Biochemist: The target is a putative ribosomal-protein-alanine acetyltransferase from Bacillales.

Target sequence: MGMVQMSEQQVYVRFPEEADARDLSELYKRNREFFERFSPSNKDEYYTEEHQLQAIKKSKIDMTEDRKYEFVICSKEDDRIIGSAGLTFVARGPLQSCMIGYSLDQAYNGKGYMTEAVMQVVRYAFEELKFHRIVGEVSPRNPGSIRVLEKAGFHKEGISRSNLKINGVWEDHQVLAIINPSGDV

Starting minibinder: MTEGLSANALSMFRYNLREYRKMSPEDKAEWRAWLNTIPEPDPEDEDPEYEEMAAALREAVAEE

This is the structural model for those sequences.
């Protein structure tokens, strides 16, 4: 083995299971304040185990119907759920596009884990779901998330001006996209 | 028709409509057929933004 090995993956993604409902509820509760810094608030019901169970059940239906694909992010060390990701706003026909979103437990920030998870979701989206284009929209106040997408191969496509009110302030968002390199010839 | 859309929904609405307008008649028909498979927004759904975007797109392309 004469080459530098690719970095070992420290996380994996998988579809949520009903048994994950409590862990997801706890993940979102302990990160509520942190996630709300860059995203609109959720209702209190969102954080309950029962709501997460129903969301998991709905996610299976949504996936079967090709409307949305949801994933949990797990540590390979202990299989602990440390985040979530999703592919939304599916557009088929000649477009084959979707939007990506994700969250990571703040205790796991700064370790490259989200970049690894995003790359796995993108690979699944391109190879299994046959999307051509994936879009992410990120607050300019969250340069870490912009860096995650760029490391995963996304490129900047412009600014969506004053498009979301967060904590009483209308904010611009950076638009980034990645294109499937396996373009049809 | 778009004033109630979230920022992400509005962004994807604009993208879809822009690409639709570039399509051949055959591609437009294929895209409309796909679009018509998406249900109307459910008022009981706490996350209706995808269906709201789709409803707005159906209305926009019907006027063309």
């Amino acid at each position: 083995m004469g080459m530098v090995q690719m970095s070992e993956q420290q996380v994996y993604v998988r579809f949520p299971e009903e048994a994950d409902a409590r862990d997801l509820s706890e993940l979102y509760k302990r990160n509520r304040e942190f996630f709300e810094r860059f995203s609109p608030s959720n209702k209190d019901e969102y954080y309950t185990e029962e709501h997460q169970l129903q969301a998991i059940k709905k996610s299976k239906i949504d996936m079967t119907e090709d409307r949305k694909y949801e994933f949990v992010i797990c540590s390979k060390e202990d299989d602990r759920i440390i985040g979530s990701a999703g592919l939304t706003f599916v557009a088929r026909g000649p477009l084959q596009s979707c939007m990506i979103g994700y969250s990571l437990d703040q205790a796991y920030n700064g370790k490259g884990y989200m970049t690894e998870a995003v790359m796995q979701v993108v690979r699944y989206a391109f190879e299994e779901l046959k999307f051509h284009r994936i879009v992410g929209e990120v607050s300019p106040r969250n340069p870490g998330s912009i860096r995650v997408l760029e490391k995963a191969g996304f490129h900047k496509e412009g600014i969506s001006r004053s498009n979301l009110k967060i904590n009483g302030v209308w904010e611009d968002h950076q638009v980034l996209a990645i294109i499937n390199p396996s373009g049809d010839v | 028709m778009t004033e109630g859309l979230s920022a992400n929904a509005l962004s994807m609405f604009r993208y879809n409509l822009r690409e639709y307008r570039k399509m051949s008649p055959e591609d437009k028909a294929e895209w409309r057929a796909w679009l018509n498979t998406i249900p109307e927004p459910d008022p009981e759904d706490e996350d209706p933004e995808y269906e709201e975007m789709a409803a707005a797109l159906r209305e926009a392309v019907a006027e063309e």

Structural biologist: None of these binders has been made or tested, so every structure and binding effect is a prediction.

Biochemist: The first round makes the substitution A9F in the binder's first helix. Is that an improvement or a regression?

Structural biologist: A predicted regression. A9 rests against the target's F89, and with phenylalanine there the binder cannot be placed reliably. The spot may have room only for a small side chain.

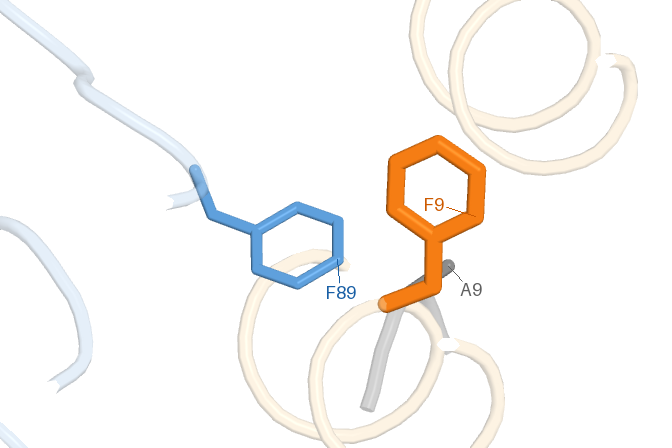
A9F beside target F89, with the old side chain gray, the new one orange and target residues blue. Here and below, any dashes link polar atoms that lie close in one sampled model; some don't hold up in repeat predictions, and the text doesn't count them.

Biochemist: Is binding enhanced by N8T together with P39M?

Structural biologist: No, it is predicted to be greatly diminished. Binder N8 lies against target F89 and M99, while P39, in a binder loop, meets target R67. The variant has no dependable docking position, so neither substitution can be singled out.

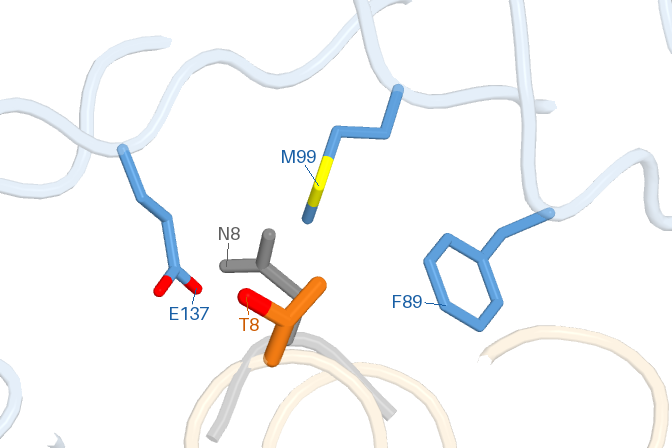
N8T overlaid on the earlier design's pose, with target F89, M99 and E137.

Biochemist: How would you describe the impact of A7K?

Structural biologist: Most likely negligible, by the predictions. The lysine keeps alanine's contact with target L164 and reaches H173, making a hydrogen bond. Perhaps that bond only repays the cost of ordering a flexible side chain. The starting design remains the incumbent.

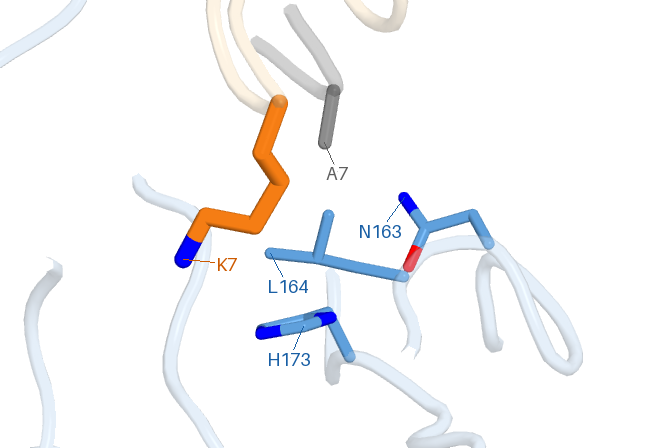
A7K with target N163, L164 and H173.

Biochemist: Do N8P and Y15L strengthen the binder's hold?

Structural biologist: Yes, predicted binding is much stronger, and the pair goes into a new incumbent. P8 keeps target F89 and trades M99 for L164; a nonpolar ring plausibly suits those hydrophobic neighbors. L15 gives up tyrosine's contact with target R133 and only grazes V135. Elsewhere, binder D47 gains a salt bridge and a backbone hydrogen bond with target R67. I can't divide the credit between the substitutions.

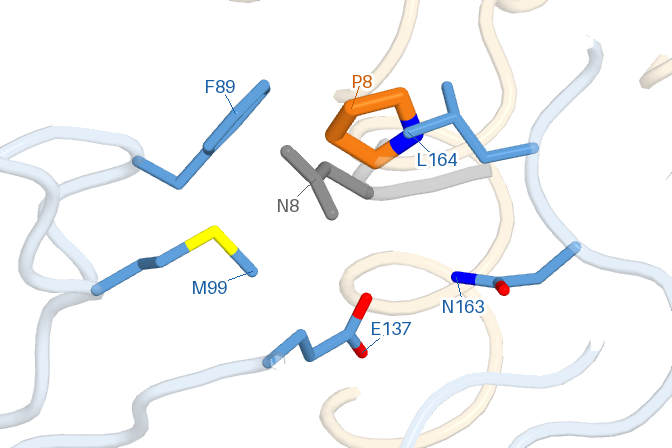
N8P with target F89, M99, E137, N163 and L164.

Biochemist: Is P48A, in the third helix, predicted to strengthen or weaken binding?

Structural biologist: To weaken it greatly. P48 only brushes target R67, and alanine makes no lasting contact. But neighboring D47 loses both its bonds to R67, which suggests that the rigid proline holds the end of the preceding loop in position.

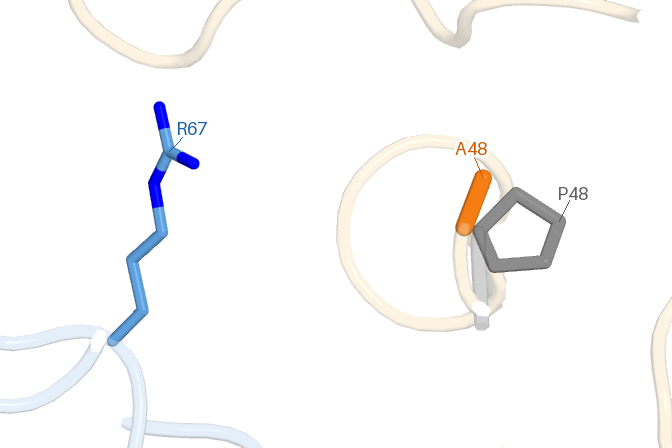
P48A with target R67.

Biochemist: Does N16H, in the first helix, undermine what the incumbent does well?

Structural biologist: Yes, severely, in the prediction. Asparagine lies against target L95, and histidine keeps that contact while adding A91. The contacts don't explain the loss, though the larger ring could be crowding that target loop.

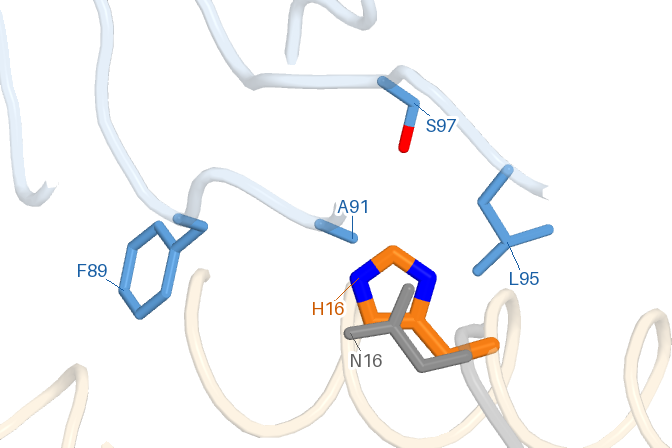
N16H with target F89, A91, L95 and S97.

Biochemist: Is W31F, in the second helix, an improvement or a regression?

Structural biologist: A predicted improvement, so it joins the incumbent. Both aromatic side chains sit against target P94 and L95. The smaller, wholly nonpolar ring may fit that hydrophobic pair better, but the unchanged partners leave the reason open.

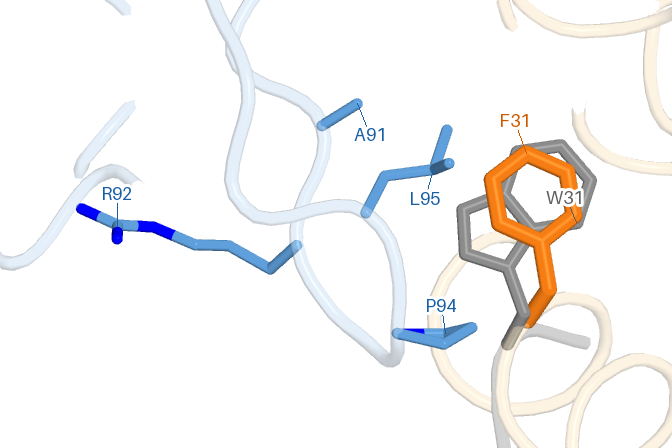
W31F with target A91, R92, P94 and L95.

Biochemist: Do A9M and P48Y enhance binding?

Structural biologist: No, it is expected to fall sharply. A9 sits against target F89 and P48 skims R67, but with both replaced the binder's placement becomes uncertain. Each position has already suffered from a substitution on its own, so either could be responsible.

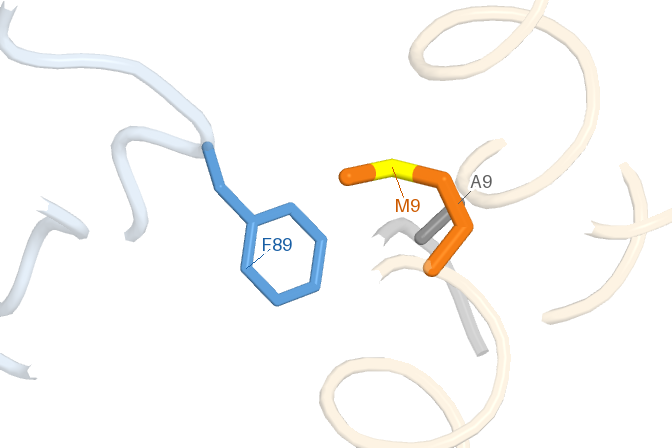
A9M with target F89.

Biochemist: What is the impact of E19D with E51L?

Structural biologist: Most likely very negative, as modelled. In the first helix, the shorter D19 hardly reaches target L95, which glutamate lies against. In the third, leucine cannot make E51's salt bridge to target R67, and D47's backbone hydrogen bond there goes too. Binder E46 is no longer close to the similarly charged target E45, but that evidently doesn't compensate.

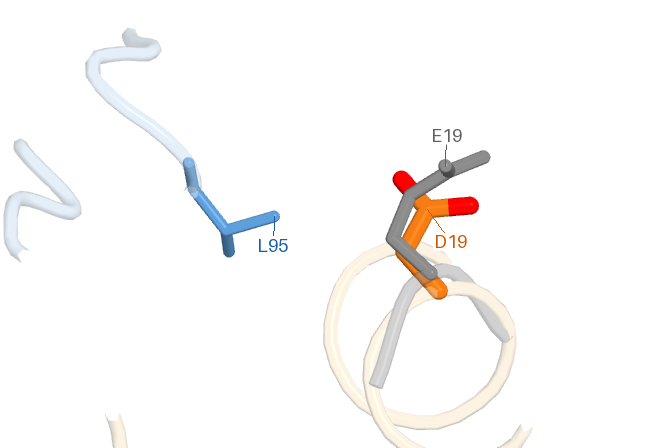
E19D with target L95.

Biochemist: Does N16Q with E51K tighten the hold on the target?

Structural biologist: No, predicted binding gets much weaker. Q16 still meets target L95, while K51 replaces a salt bridge with a positive charge beside target R67. D47 loses both bonds to R67, and added contacts, D47 with target K58 and P8 with target L164, don't rescue it. I suspect the charge reversal, though it isn't isolated.

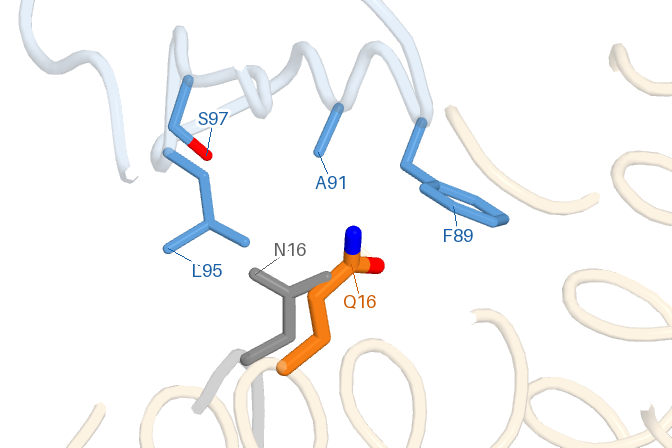
N16Q with target F89, A91, L95 and S97.

Biochemist: Is E19R with E51K expected to strengthen or weaken binding?

Structural biologist: To weaken it greatly. R19 keeps the contact with target L95 but brings its positive charge near R133. K51 again faces target R67, and D47 again loses its bonds there. Both substitutions put a base near an arginine, so repulsion could hurt at either site.

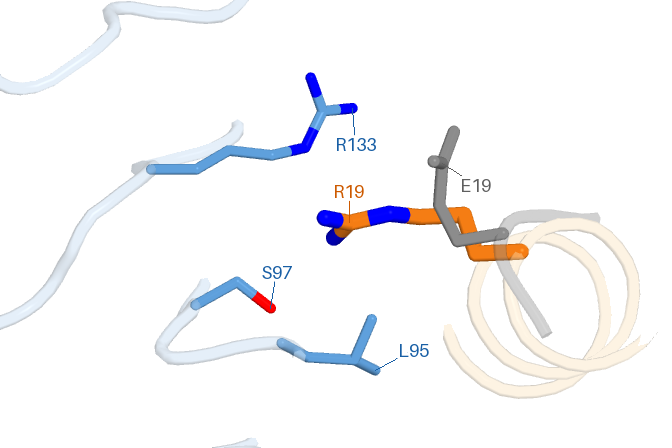
E19R with target L95, S97 and R133.

Biochemist: P48A comes up again, now with F31 in place. Does it undermine the incumbent?

Structural biologist: Yes, predicted binding drops, though less steeply than before. The light touch on target R67 disappears, along with both of D47's bonds to it. This time D47 forms a salt bridge with target K58, which may soften the loss.

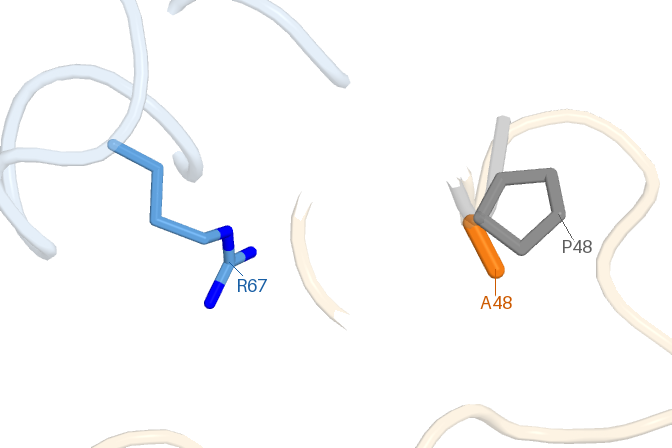
P48A with target R67.

Biochemist: Is M53W, in the third helix, an improvement or a regression?

Structural biologist: An improvement, by the prediction, and it is carried forward. Methionine meets target F89, whereas tryptophan covers both F89 and V90, so the broad ring probably buries more hydrophobic surface. Binder E46 also ceases to sit near target E45, which may help.

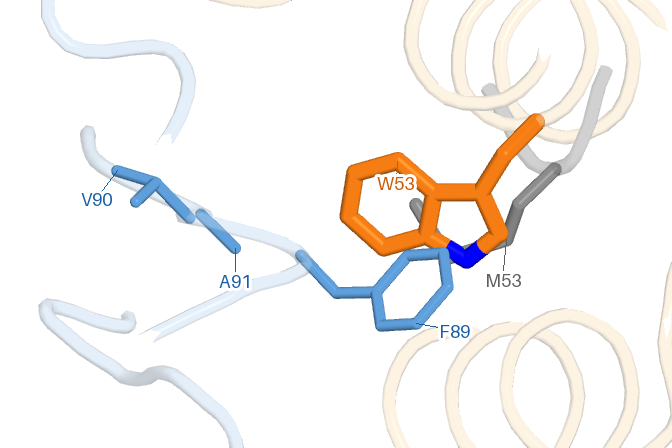
M53W with target F89, V90 and A91.

Biochemist: Is binding enhanced by N16D plus E30S?

Structural biologist: No, it is predicted to be far weaker. N16 lies against target L95, and E30, in the second helix, against G93 and P94. The variant cannot be positioned with confidence. A charge beside leucine or a shortened side chain at 30 might each be costly.

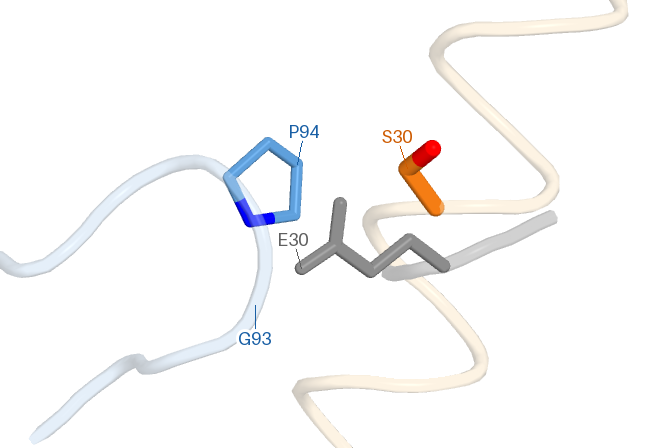
E30S overlaid on the earlier design's pose, with target G93 and P94.

Biochemist: How would you describe the impact of Y50Q, in the third helix?

Structural biologist: Most likely negative, as computed. Tyrosine lies across target R67, F89 and V90 and hydrogen-bonds to the V90 backbone. Glutamine keeps R67 and F89, adds K68 and bonds to the F89 backbone instead, but loses V90. A substitute hydrogen bond apparently cannot replace the ring's reach and flat surface.

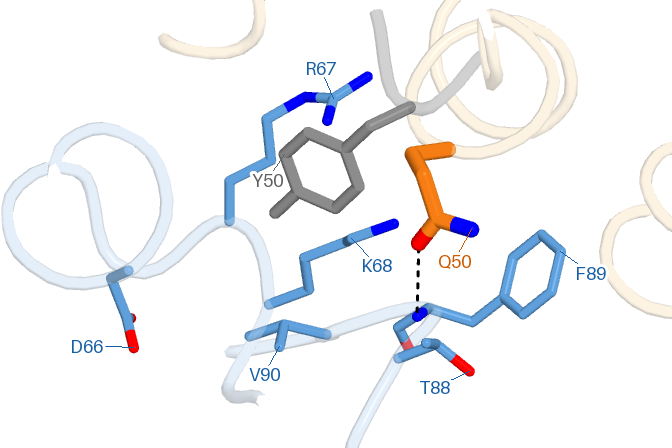
Y50Q with target R67, K68, F89 and V90.

Biochemist: Does D27E, in the second helix, strengthen the hold?

Structural biologist: No, predicted binding stays roughly where it is. Either acid rests against target P94, and the extra methylene finds no new partner. The incumbent keeps D27.

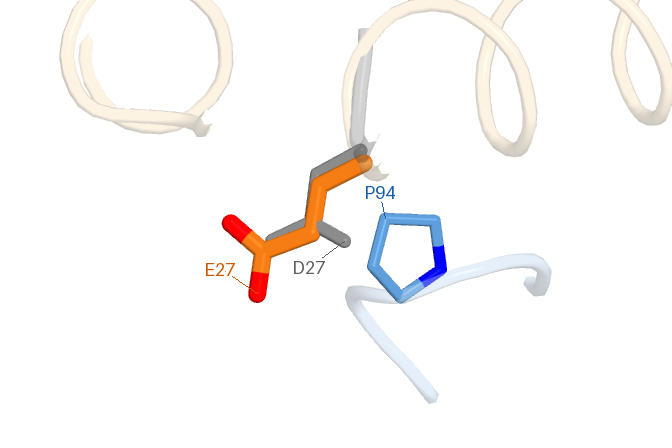
D27E with target P94.

Biochemist: Is Y50K predicted to strengthen or weaken binding?

Structural biologist: To weaken it greatly. Tyrosine's contacts with target R67, F89 and V90 give way to a complex with no reliable arrangement. Like glutamine, lysine lacks the ring, and its positive charge near R67 may explain why it fares worse.

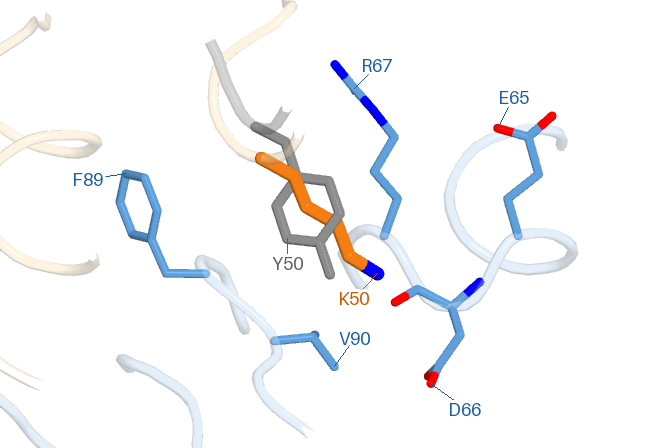
Y50K overlaid on the earlier design's pose, with target D66, R67, F89 and V90.

Biochemist: Which design comes out best overall?

Structural biologist: The one carrying N8P, Y15L, W31F and M53W. It is predicted to bind far better than the start, and its interface is modelled with confidence.

Final sequence: MTEGLSAPALSMFRLNLREYRKMSPEDKAEFRAWLNTIPEPDPEDEDPEYEEWAAALREAVAEE

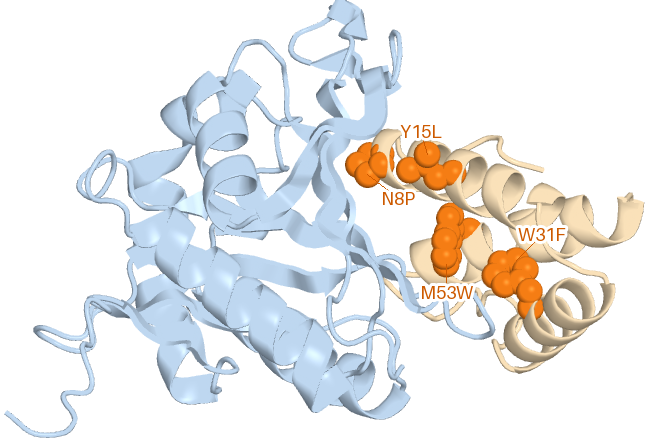
The whole final complex, with the target pale blue, the binder pale orange and side chains that differ from the start as orange spheres.

Biochemist: So what does this target want from a binder?

Structural biologist: The predictions favor close nonpolar cover of the target loop from F89 to L95. Around F89 and V90, that means a small A9, M12, tyrosine at 50 with its hydrogen bond to the target backbone, and a broad tryptophan at 53. W34 spans target V90 to R92, while P94 and L95 take M23 and F31, with phenylalanine preferred over tryptophan. P8, which ends up against target M99, and L15 are favored as a pair, and S11 hydrogen-bonds to target E137.

They also favor acids at binder positions 47 and 51 facing target R67, with P48 apparently holding D47 in place. Positions 7 and 27 tolerate lysine and glutamate respectively, without gain. They argue against bulk at 9, histidine at 16, and losing the proline at 48 or the ring at 50. Positive charge near target R67 or R133 also looks best avoided, although the evidence at 19 and 51 comes only from paired substitutions.